The target was a U3 small nucleolar RNA-associated protein 6 N-terminal domain-containing protein from Spiruromorpha, a group of nematodes. The sequence used may represent just one domain of it.

Target sequence: MSEFVEEDIEGLLPVFETLKDVQLLSPTEIDAFVKRCQFFEYLLQKPRKDPSSFKGYTDYLGSIMKLVRMRRKRLNYRLREDEIEGKIIIKVANLLRQFVNDFRGGQSFGLI

The binder was a nanobody (VHH), numbered here sequentially along its chain rather than by an antibody scheme.

Starting design: EVQLVESGGGLVQAGGSLRLSCVASGIILGKRVMAWYRQPPGNERDWVATIDGDDTEYADSVKGRFTVSRDNAKNTLYLQMNSLEPEDTATYYCWDVLHDIWGQGTLVTVSS

Backbone model:
């Protein structure tokens, strides 16, 4: 597993594609989701990143998860959970690992 | 320019009720996925509720006591808070989830 901070939106590309395929989000909603994830990934690539950016990103992904669950209930669609929710959970777990490495077990130079 | 402006916060006794408002400008709330979050003093932000069209979901801690609604004619999102407890003391924010647009918040203090 790569441990560098350049882990990017690539882990979410299948999520965007699957959400489009199953129509849980509209094309406009997916575009907003992609653009916002790109913004958070940009913030996390900075050398002196703010710890609050991790909280912001994980809160955002958590809210997308809540939306997906609401849409599944309304549409009675229960398939492909590991392709959507599973991958979002993996992304959140990776973000939390990166946060710990950058701020709790990180170098004395204070990567924030 | 897109803005979300919350109002209606204040001091209330335990067991009381408040209705928060979130007025949007620069966007039309209509079908947008909106949420309420709260930040208790000295703590992290907590999810409260999400509204997607007519569908709503609530955090377990507020379910049955809080109700989200919207009035599209007034371009306004509401949070009706009943049976308030001191643990509900927080700054409450409305949020355009997919676009990650936040209001500035309104403080609710629930005294025992």
């Amino acid at each position: 597993m790569s441990e560098f901070v350049e882990e990017d939106i690539e882990g979410l590309l299948p999520v965007f594609e699957t959400l489009k395929d199953v129509q849980l989000l509209s094309p406009t909603e997916i575009d907003a989701f992609v653009k916002r994830c790109q913004f958070f990934e940009y913030l996390l690539q900075k050398p002196r990143k703010d710890p609050s950016s991790f909280k912001g990103y994980t809160d955002y992904l958590g809210s997308i998860m809540k939306l997906v669950r609401m849409r599944r209930k309304r549409l009675n669609y229960r398939l492909r959970e590991d392709e959507i929710e599973g991958k979002i959970i993996i992304k959140v777990a990776n973000l939390l690992r990166q946060f710990v490495n950058d701020f709790r077990g990180g170098q004395s130079f204070g990567l924030i | 320019e897109v803005q979300l402006v919350e109002s209606g916060g204040g001091l209330v006794q335990a067991g009381g009720s408040l209705r928060l408002s979130c007025v949007a400008s620069g966007i039309i709330l209509g079908k947008r996925v909106m949420a309420w979050y709260r930040q208790p003093p000295g703590n992290e932000r907590d999810w409260v509720a999400t509204i997607d069209g007519d569908d709503t979901e609530y955090a377990d801690s507020v379910k049955g006591r809080f109700t989200v609604s919207r009035d599209n004619a007034k371009n306004t999102l509401y949070l009706q808070m009943n049976s308030l407890e001191p643990e509900d003391t927080a700054t409450y924010y409305c949020w355009d989830v997919l676009h990650d647009i936040w209001g500035q918040g309104t403080l609710v203090t629930v005294s025992s």

The site was helical and rich in positive charge, with the target's Arg36, Lys55, Lys66, Arg71, Lys73 and Arg74 set among less polar residues such as Tyr60, Ile64, Leu67 and Met70. The starting nanobody met it with all three CDRs and part of its framework. All structures and binding effects described here were computed, and none was measured. Each trial made one change to the template, meaning the best design up to that point.

## Trial 1: Asp52Ser

With Asp52Ser in CDR2, predicted affinity fell sharply. The aspartate had rested against the target's Leu67 and formed salt bridges with its Arg71 and Arg74. The variant could not be placed reliably on the target, so its contacts were unknown. Serine is shorter and uncharged, and the lost pairing with the arginines was the likely cause.

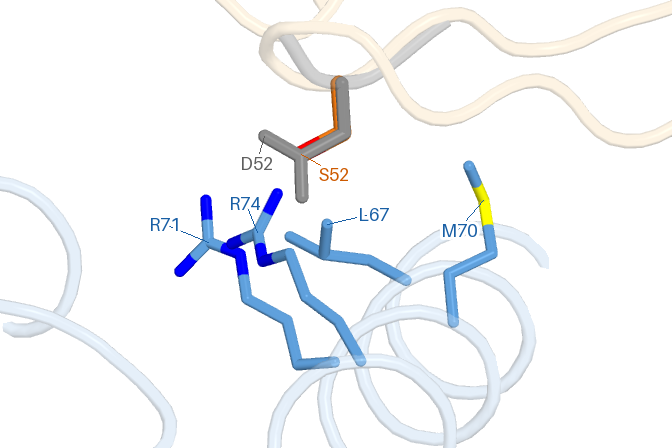
Asp52Ser laid onto the template's pose near Leu67, Met70, Arg71 and Arg74, with the old side chain gray, the new one orange and target residues blue. Here and below, any dashes link polar atoms that lie close in one sampled model; the text goes by what most predictions agree on, which may be fewer bonds.

## Trial 2: Asp100Ser

Asp100Ser, in CDR3, ranked higher and became the template. Serine kept the aspartate's contact with the target's Arg36 and Tyr60 but gave up the salt bridge to Arg36. The binder's Tyr37 also lost its hydrogen bond to the target's Ser63. These losses did not explain the gain, though they suggested that this salt bridge was dispensable here.

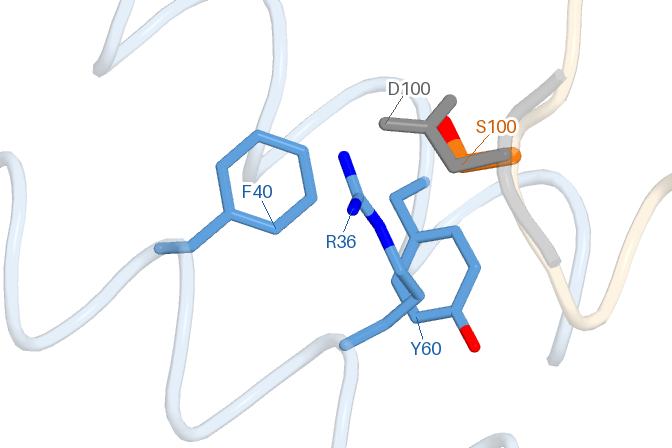
Asp100Ser beside the target's Arg36, Phe40 and Tyr60.

## Trial 3: Gly53Asp

The CDR2 change Gly53Asp brought a large fall in predicted affinity. Glycine had only grazed the target's Arg74, and aspartate made no lasting contact with the target. Farther off, the binder's Glu44 lost its salt bridge to the target's Lys55. A new charge next to the binder's Asp52 and Asp55 may have disturbed the loop and shifted the pose.

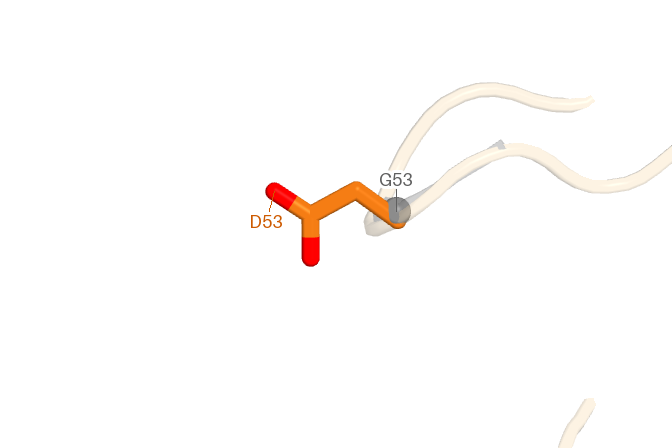
Gly53Asp, with the old binder laid onto the new pose and no target residue near enough to be drawn.

## Trial 4: Trp95Leu

Predicted affinity rose with Trp95Leu, at the base of CDR3, and the change was carried forward alongside Ser100. Tryptophan had lain against the target's Tyr60, whereas leucine had no consistent contact with the target. The gain therefore did not come from a new interaction at this position. Removing the bulky ring may have let the surrounding residues settle more comfortably against the helix.

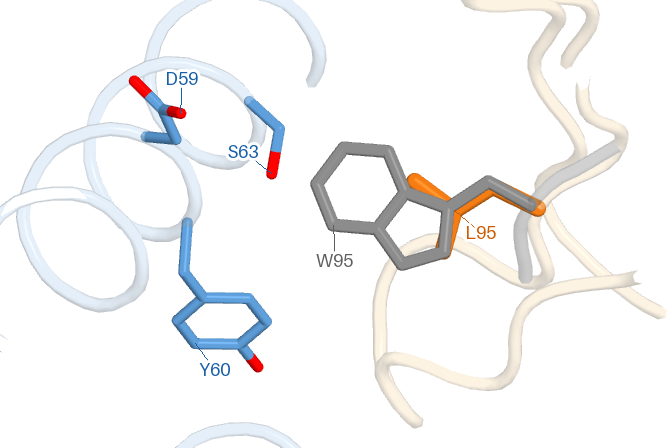
Trp95Leu near the target's Asp59, Tyr60 and Ser63.

## Trial 5: Asp52Asn

Asp52Asn ranked far lower than the template. There, this CDR2 aspartate touched the target's Leu67 and Arg71, formed salt bridges with Arg71 and Arg74, and made a backbone hydrogen bond with Arg74. With asparagine, no dependable binding pose emerged. Asparagine has nearly the same size and shape but no charge, so this result and the serine result together pointed to the negative charge as the feature that mattered.

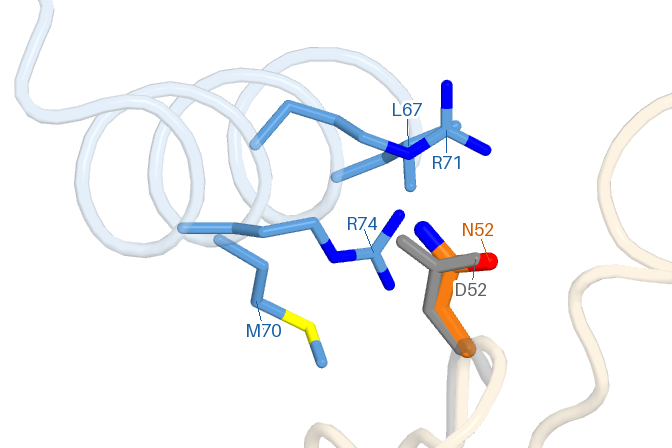
Asp52Asn laid onto the template's pose, with the target's Leu67, Met70, Arg71 and Arg74.

## Trial 6: His99Asn

His99Asn left predicted affinity about level, and the template kept histidine. This CDR3 residue had sat against the target's Ala32, while asparagine only brushed Ala32 and Arg36. Loosening the contact had no clear cost, which suggested that the histidine ring contributed little.

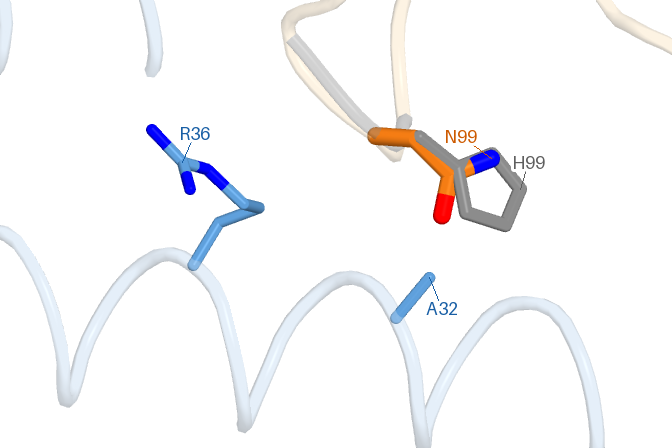
His99Asn next to the target's Ala32 and Arg36.

## Trial 7: Leu98Tyr

Leu98Tyr, in CDR3, lowered predicted affinity steeply. Leucine had nestled against the target's Glu29, Ile64 and Leu67, with a backbone hydrogen bond to Tyr60. Tyrosine kept all of these and reached the target's Leu25, while the binder's His99 gained a backbone hydrogen bond to Arg36. The added contacts did not account for the fall. A rigid ring with a polar tip may have fitted poorly in this largely nonpolar recess.

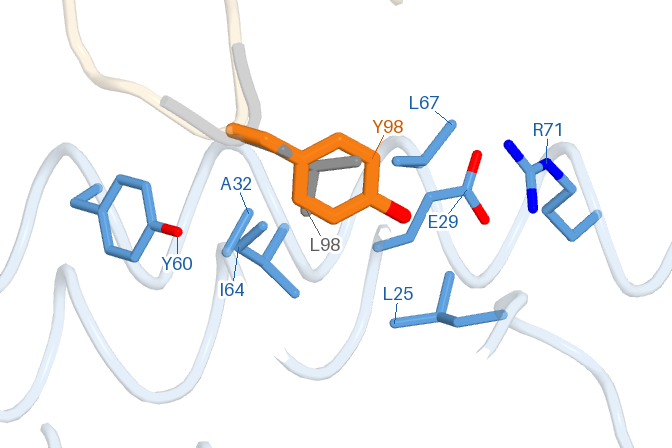
Leu98Tyr among the target's Leu25, Glu29, Tyr60, Ile64 and Leu67.

## Trial 8: Val33Leu

The design carrying Val33Leu, in CDR1, ranked much lower. Both side chains touched the target's Leu67, but with leucine present the binder's Asp52 lost its own contact with that residue. The longer side chain plausibly crowded the spot and nudged an aspartate that had already proved sensitive to change.

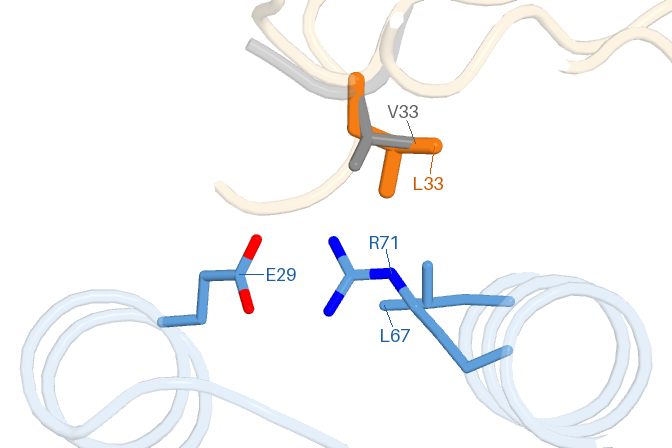
Val33Leu beside the target's Glu29, Leu67 and Arg71.

## Trial 9: Ser100Glu

Ser100Glu made no clear difference to predicted affinity and was not kept. Glutamate retained this CDR3 position's contacts with the target's Arg36 and Tyr60, extended to Phe40, and formed a salt bridge with Arg36. The cost of ordering and partly desolvating a long, charged side chain may have offset those additions.

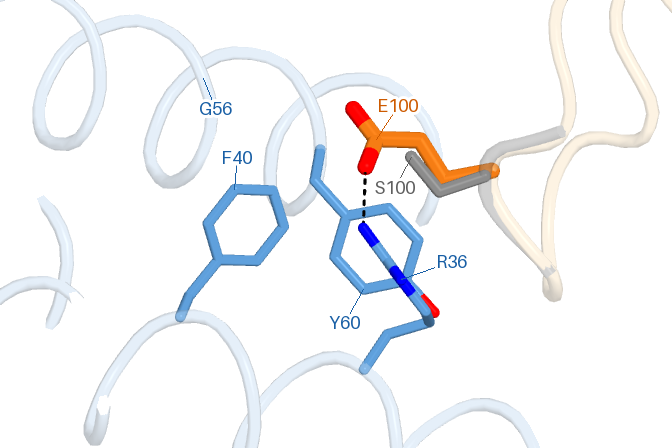
Ser100Glu with the target's Arg36, Phe40 and Tyr60.

## Trial 10: Asp55Ser

After Asp55Ser, in CDR2, predicted affinity dropped a long way. The aspartate had formed a salt bridge with the target's Arg74, and the serine variant's position on the target was too uncertain to interpret. Arg74 paired with both Asp52 and Asp55 of the binder, and it appeared that neither partner could cover for the other.

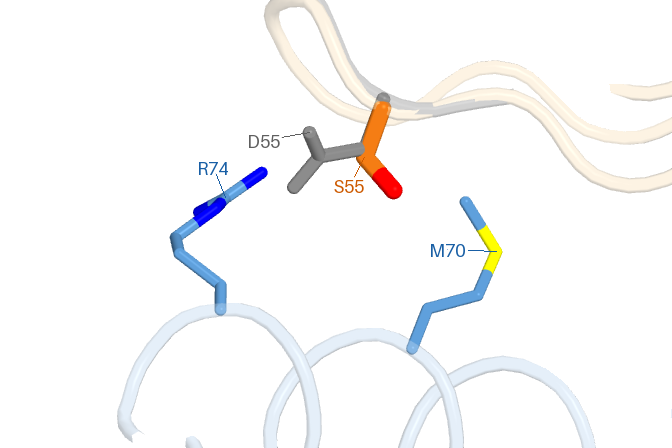
Asp55Ser laid onto the template's pose, close to the target's Met70 and Arg74.

## Trial 11: Leu98Val

Leu98Val ranked about level with the template, which stayed as it was. Valine held the contact with the target's Glu29 and the backbone hydrogen bond to Tyr60, but no longer reached Ile64 or Leu67. A smaller aliphatic side chain was evidently enough, so completely filling the recess did not seem necessary.

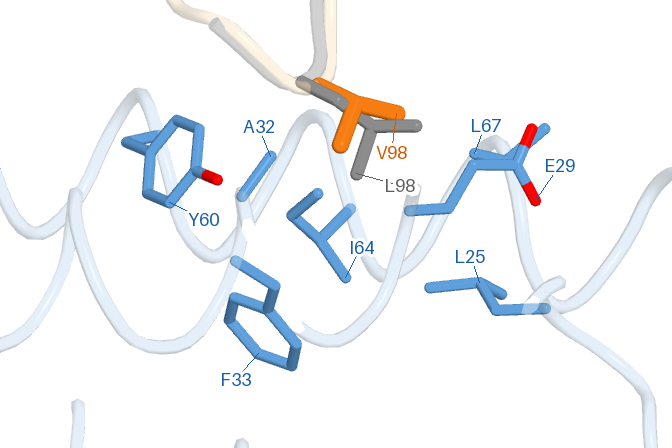
Leu98Val surrounded by target residues including Glu29, Tyr60, Ile64 and Leu67.

## Trial 12: Leu98Trp

Leu98Trp caused a large drop in predicted affinity. Tryptophan preserved leucine's contacts and backbone hydrogen bond and added the target's Leu25 and Phe33, but the binder's neighboring His99 came away from the target's Ala32. As with tyrosine, touching more of the target did not help. Since tryptophan has no hydroxyl, aromatic bulk was the more likely shared problem.

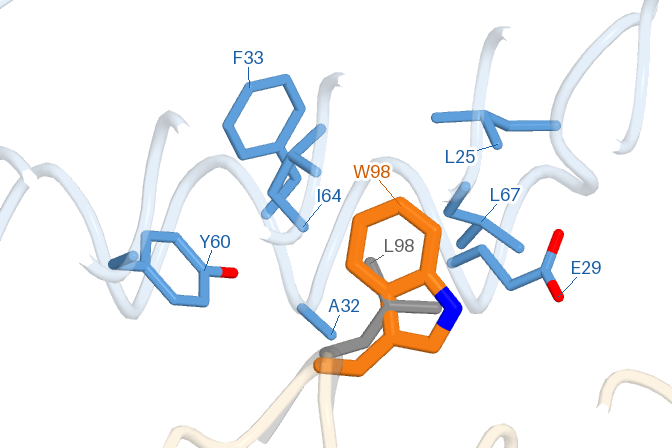
Leu98Trp among the target's Leu25, Glu29, Phe33, Tyr60, Ile64 and Leu67.

## Trial 13: Ser100Thr

Predicted affinity held roughly steady with Ser100Thr, and serine remained in the template. Threonine exchanged serine's close packing with the target's Arg36 and Tyr60 for a hydrogen bond to Arg36. This CDR3 position seemed able to accommodate several polar side chains, each meeting the arginine differently.

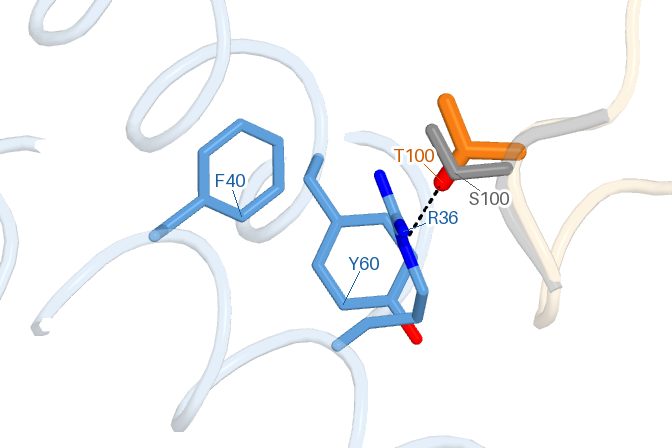
Ser100Thr near the target's Arg36, Phe40 and Tyr60.

## Trial 14: Val97Glu

Val97Glu, in CDR3, ranked lower. Glutamate stayed against the target's Ser63, as valine had, and added a hydrogen bond to it, while the binder's Ser100 lost contact with the target's Tyr60. The new carboxylate found no positive partner, and a hydrogen bond to serine probably could not repay the cost of drawing it out of water.

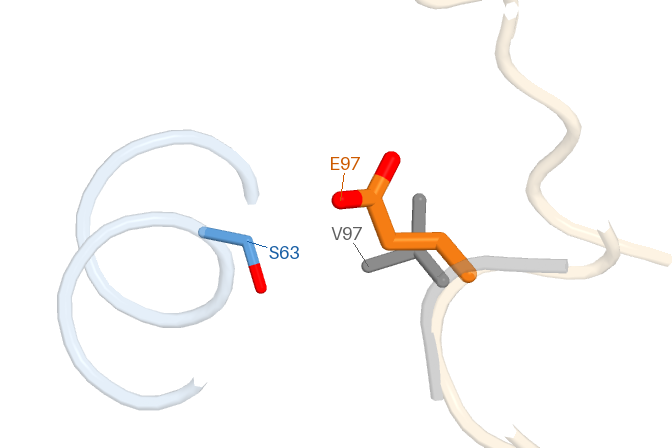
Val97Glu against the target's Ser63.

## Trial 15: Gly53Ala

With Gly53Ala, predicted affinity was essentially unchanged, and glycine was retained. Both residues made only glancing contact with the target's Arg74. The CDR2 loop thus did not strictly need glycine, which suggested that aspartate's charge or greater size had caused the earlier fall at this position.

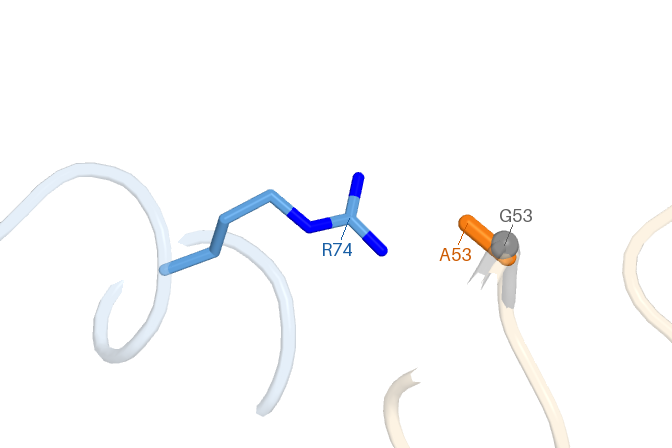
Gly53Ala near the target's Arg74.

## Trial 16: Leu98Gly

Leu98Gly sent predicted affinity far down. The variant had no trustworthy pose to compare with leucine's fit against the target's Glu29, Ile64 and Leu67. Glycine removes the side chain and makes the backbone more flexible, so it may have both emptied the recess and loosened the stretch of CDR3 that hydrogen-bonded to the target's Tyr60.

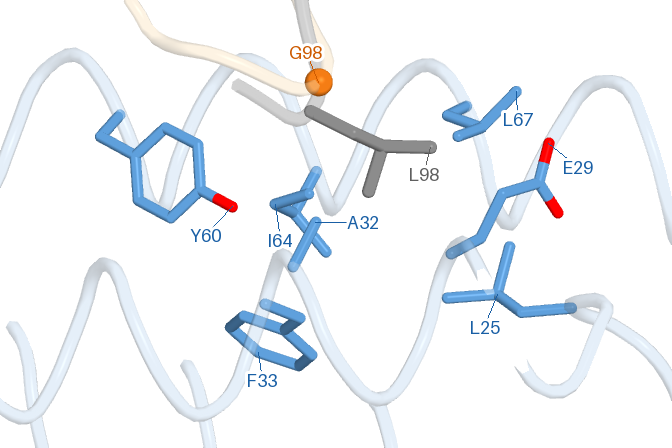
Leu98Gly with target residues including Glu29, Tyr60, Ile64 and Leu67.

## Trial 17: Leu98Met

Leu98Met ranked alongside the template and did not replace it. Methionine reproduced leucine's interactions with the target's Glu29, Tyr60, Ile64 and Leu67 and also reached Phe33, although the binder's Ser100 lost contact with the target's Arg36. A flexible nonpolar chain could presumably adapt to a space that suited the aromatic rings poorly.

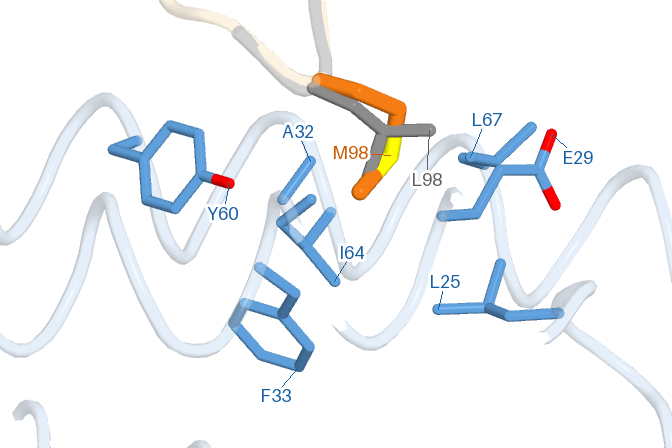
Leu98Met among the target's Glu29, Phe33, Tyr60, Ile64 and Leu67.

## Trial 18: Thr56Phe

The CDR2 change Thr56Phe had no appreciable effect on predicted affinity and was set aside. Threonine had just skimmed the target's Met70, and phenylalanine did no more. The position appeared to lie at the rim of the interface, where a large ring had room but little to engage.

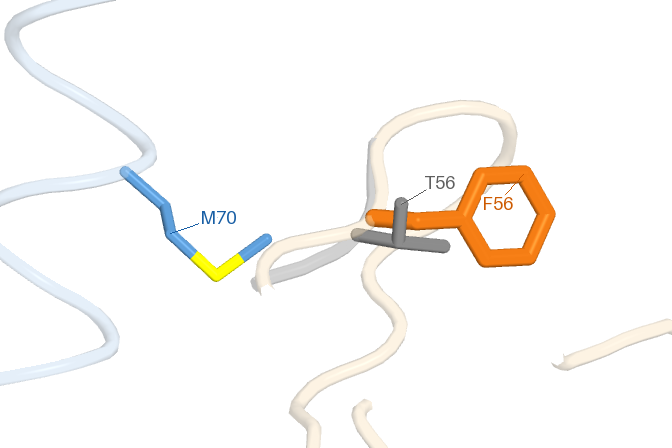
Thr56Phe near the target's Met70.

## Trial 19: Ser100Asp

Ser100Asp raised predicted affinity and became the template. Aspartate kept the contacts with the target's Arg36 and Tyr60 and restored the salt bridge to Arg36, and the binder's Tyr37 regained its hydrogen bond to the target's Ser63. This reversed the change from trial 2, yet each direction had ranked higher in its turn. The designs differed at position 95, so leucine there may have let the short aspartate sit better than tryptophan had. The contacts did not establish that, and variability in the predictions could also have contributed.

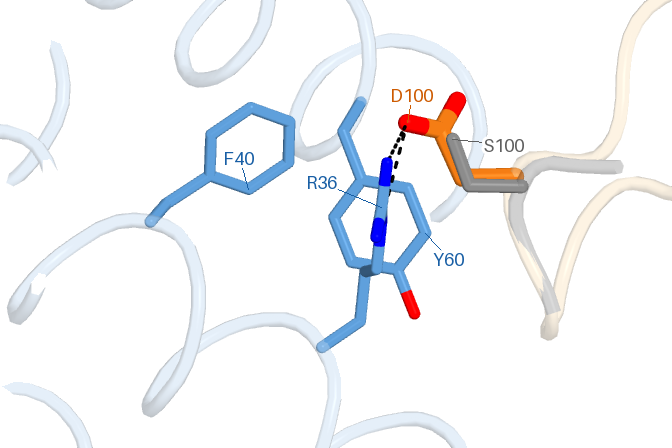
Ser100Asp beside the target's Arg36, Phe40 and Tyr60.

## The resulting design

The best design overall was the template left by trial 19.

Final sequence: EVQLVESGGGLVQAGGSLRLSCVASGIILGKRVMAWYRQPPGNERDWVATIDGDDTEYADSVKGRFTVSRDNAKNTLYLQMNSLEPEDTATYYCLDVLHDIWGQGTLVTVSS

It ranked far higher than the starting design, and its interface was predicted with confidence. Because position 100 had returned to aspartate, Trp95Leu was the only net change. The predicted gain thus traced to a smaller residue that made no persistent contact with the target itself.

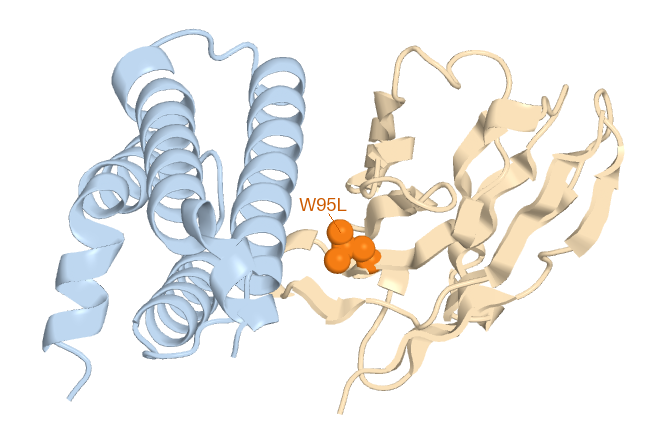
The whole final complex, with the target pale blue, the binder pale orange and the side chain that differs from the start, Leu95, as orange spheres.

## What this target wanted

The predictions favored, above all, negative charge at the binder's positions 52 and 55, facing the target's Arg71 and Arg74. Every neutral replacement tried there was heavily penalized. They also favored a medium-sized, nonaromatic hydrophobic residue at 98, in the recess by the target's Glu29, Ile64 and Leu67. Leucine, valine and methionine served about equally, whereas glycine, tyrosine and tryptophan ranked far lower.

Around these anchors, the predictions preferred compact side chains in the binder: valine over leucine at 33, leucine over tryptophan at 95, valine over glutamate at 97, and glycine or alanine over aspartate at 53. With Leu95 present, aspartate ranked highest of the residues tried at 100, opposite the target's Arg36. Positions 56 and 99 each tolerated the one change tried. The binder's Tyr37, Glu44, Trp47, Thr50 and Glu57 met the target's Ser63, Lys55, Lys66, Met70 and Lys73, but were never varied, so their importance remained untested.

The predictions argued against neutralizing the CDR2 aspartates at 52 and 55, adding acids where they found no positive partner, and enlarging side chains in the center of the interface simply to touch more of the target.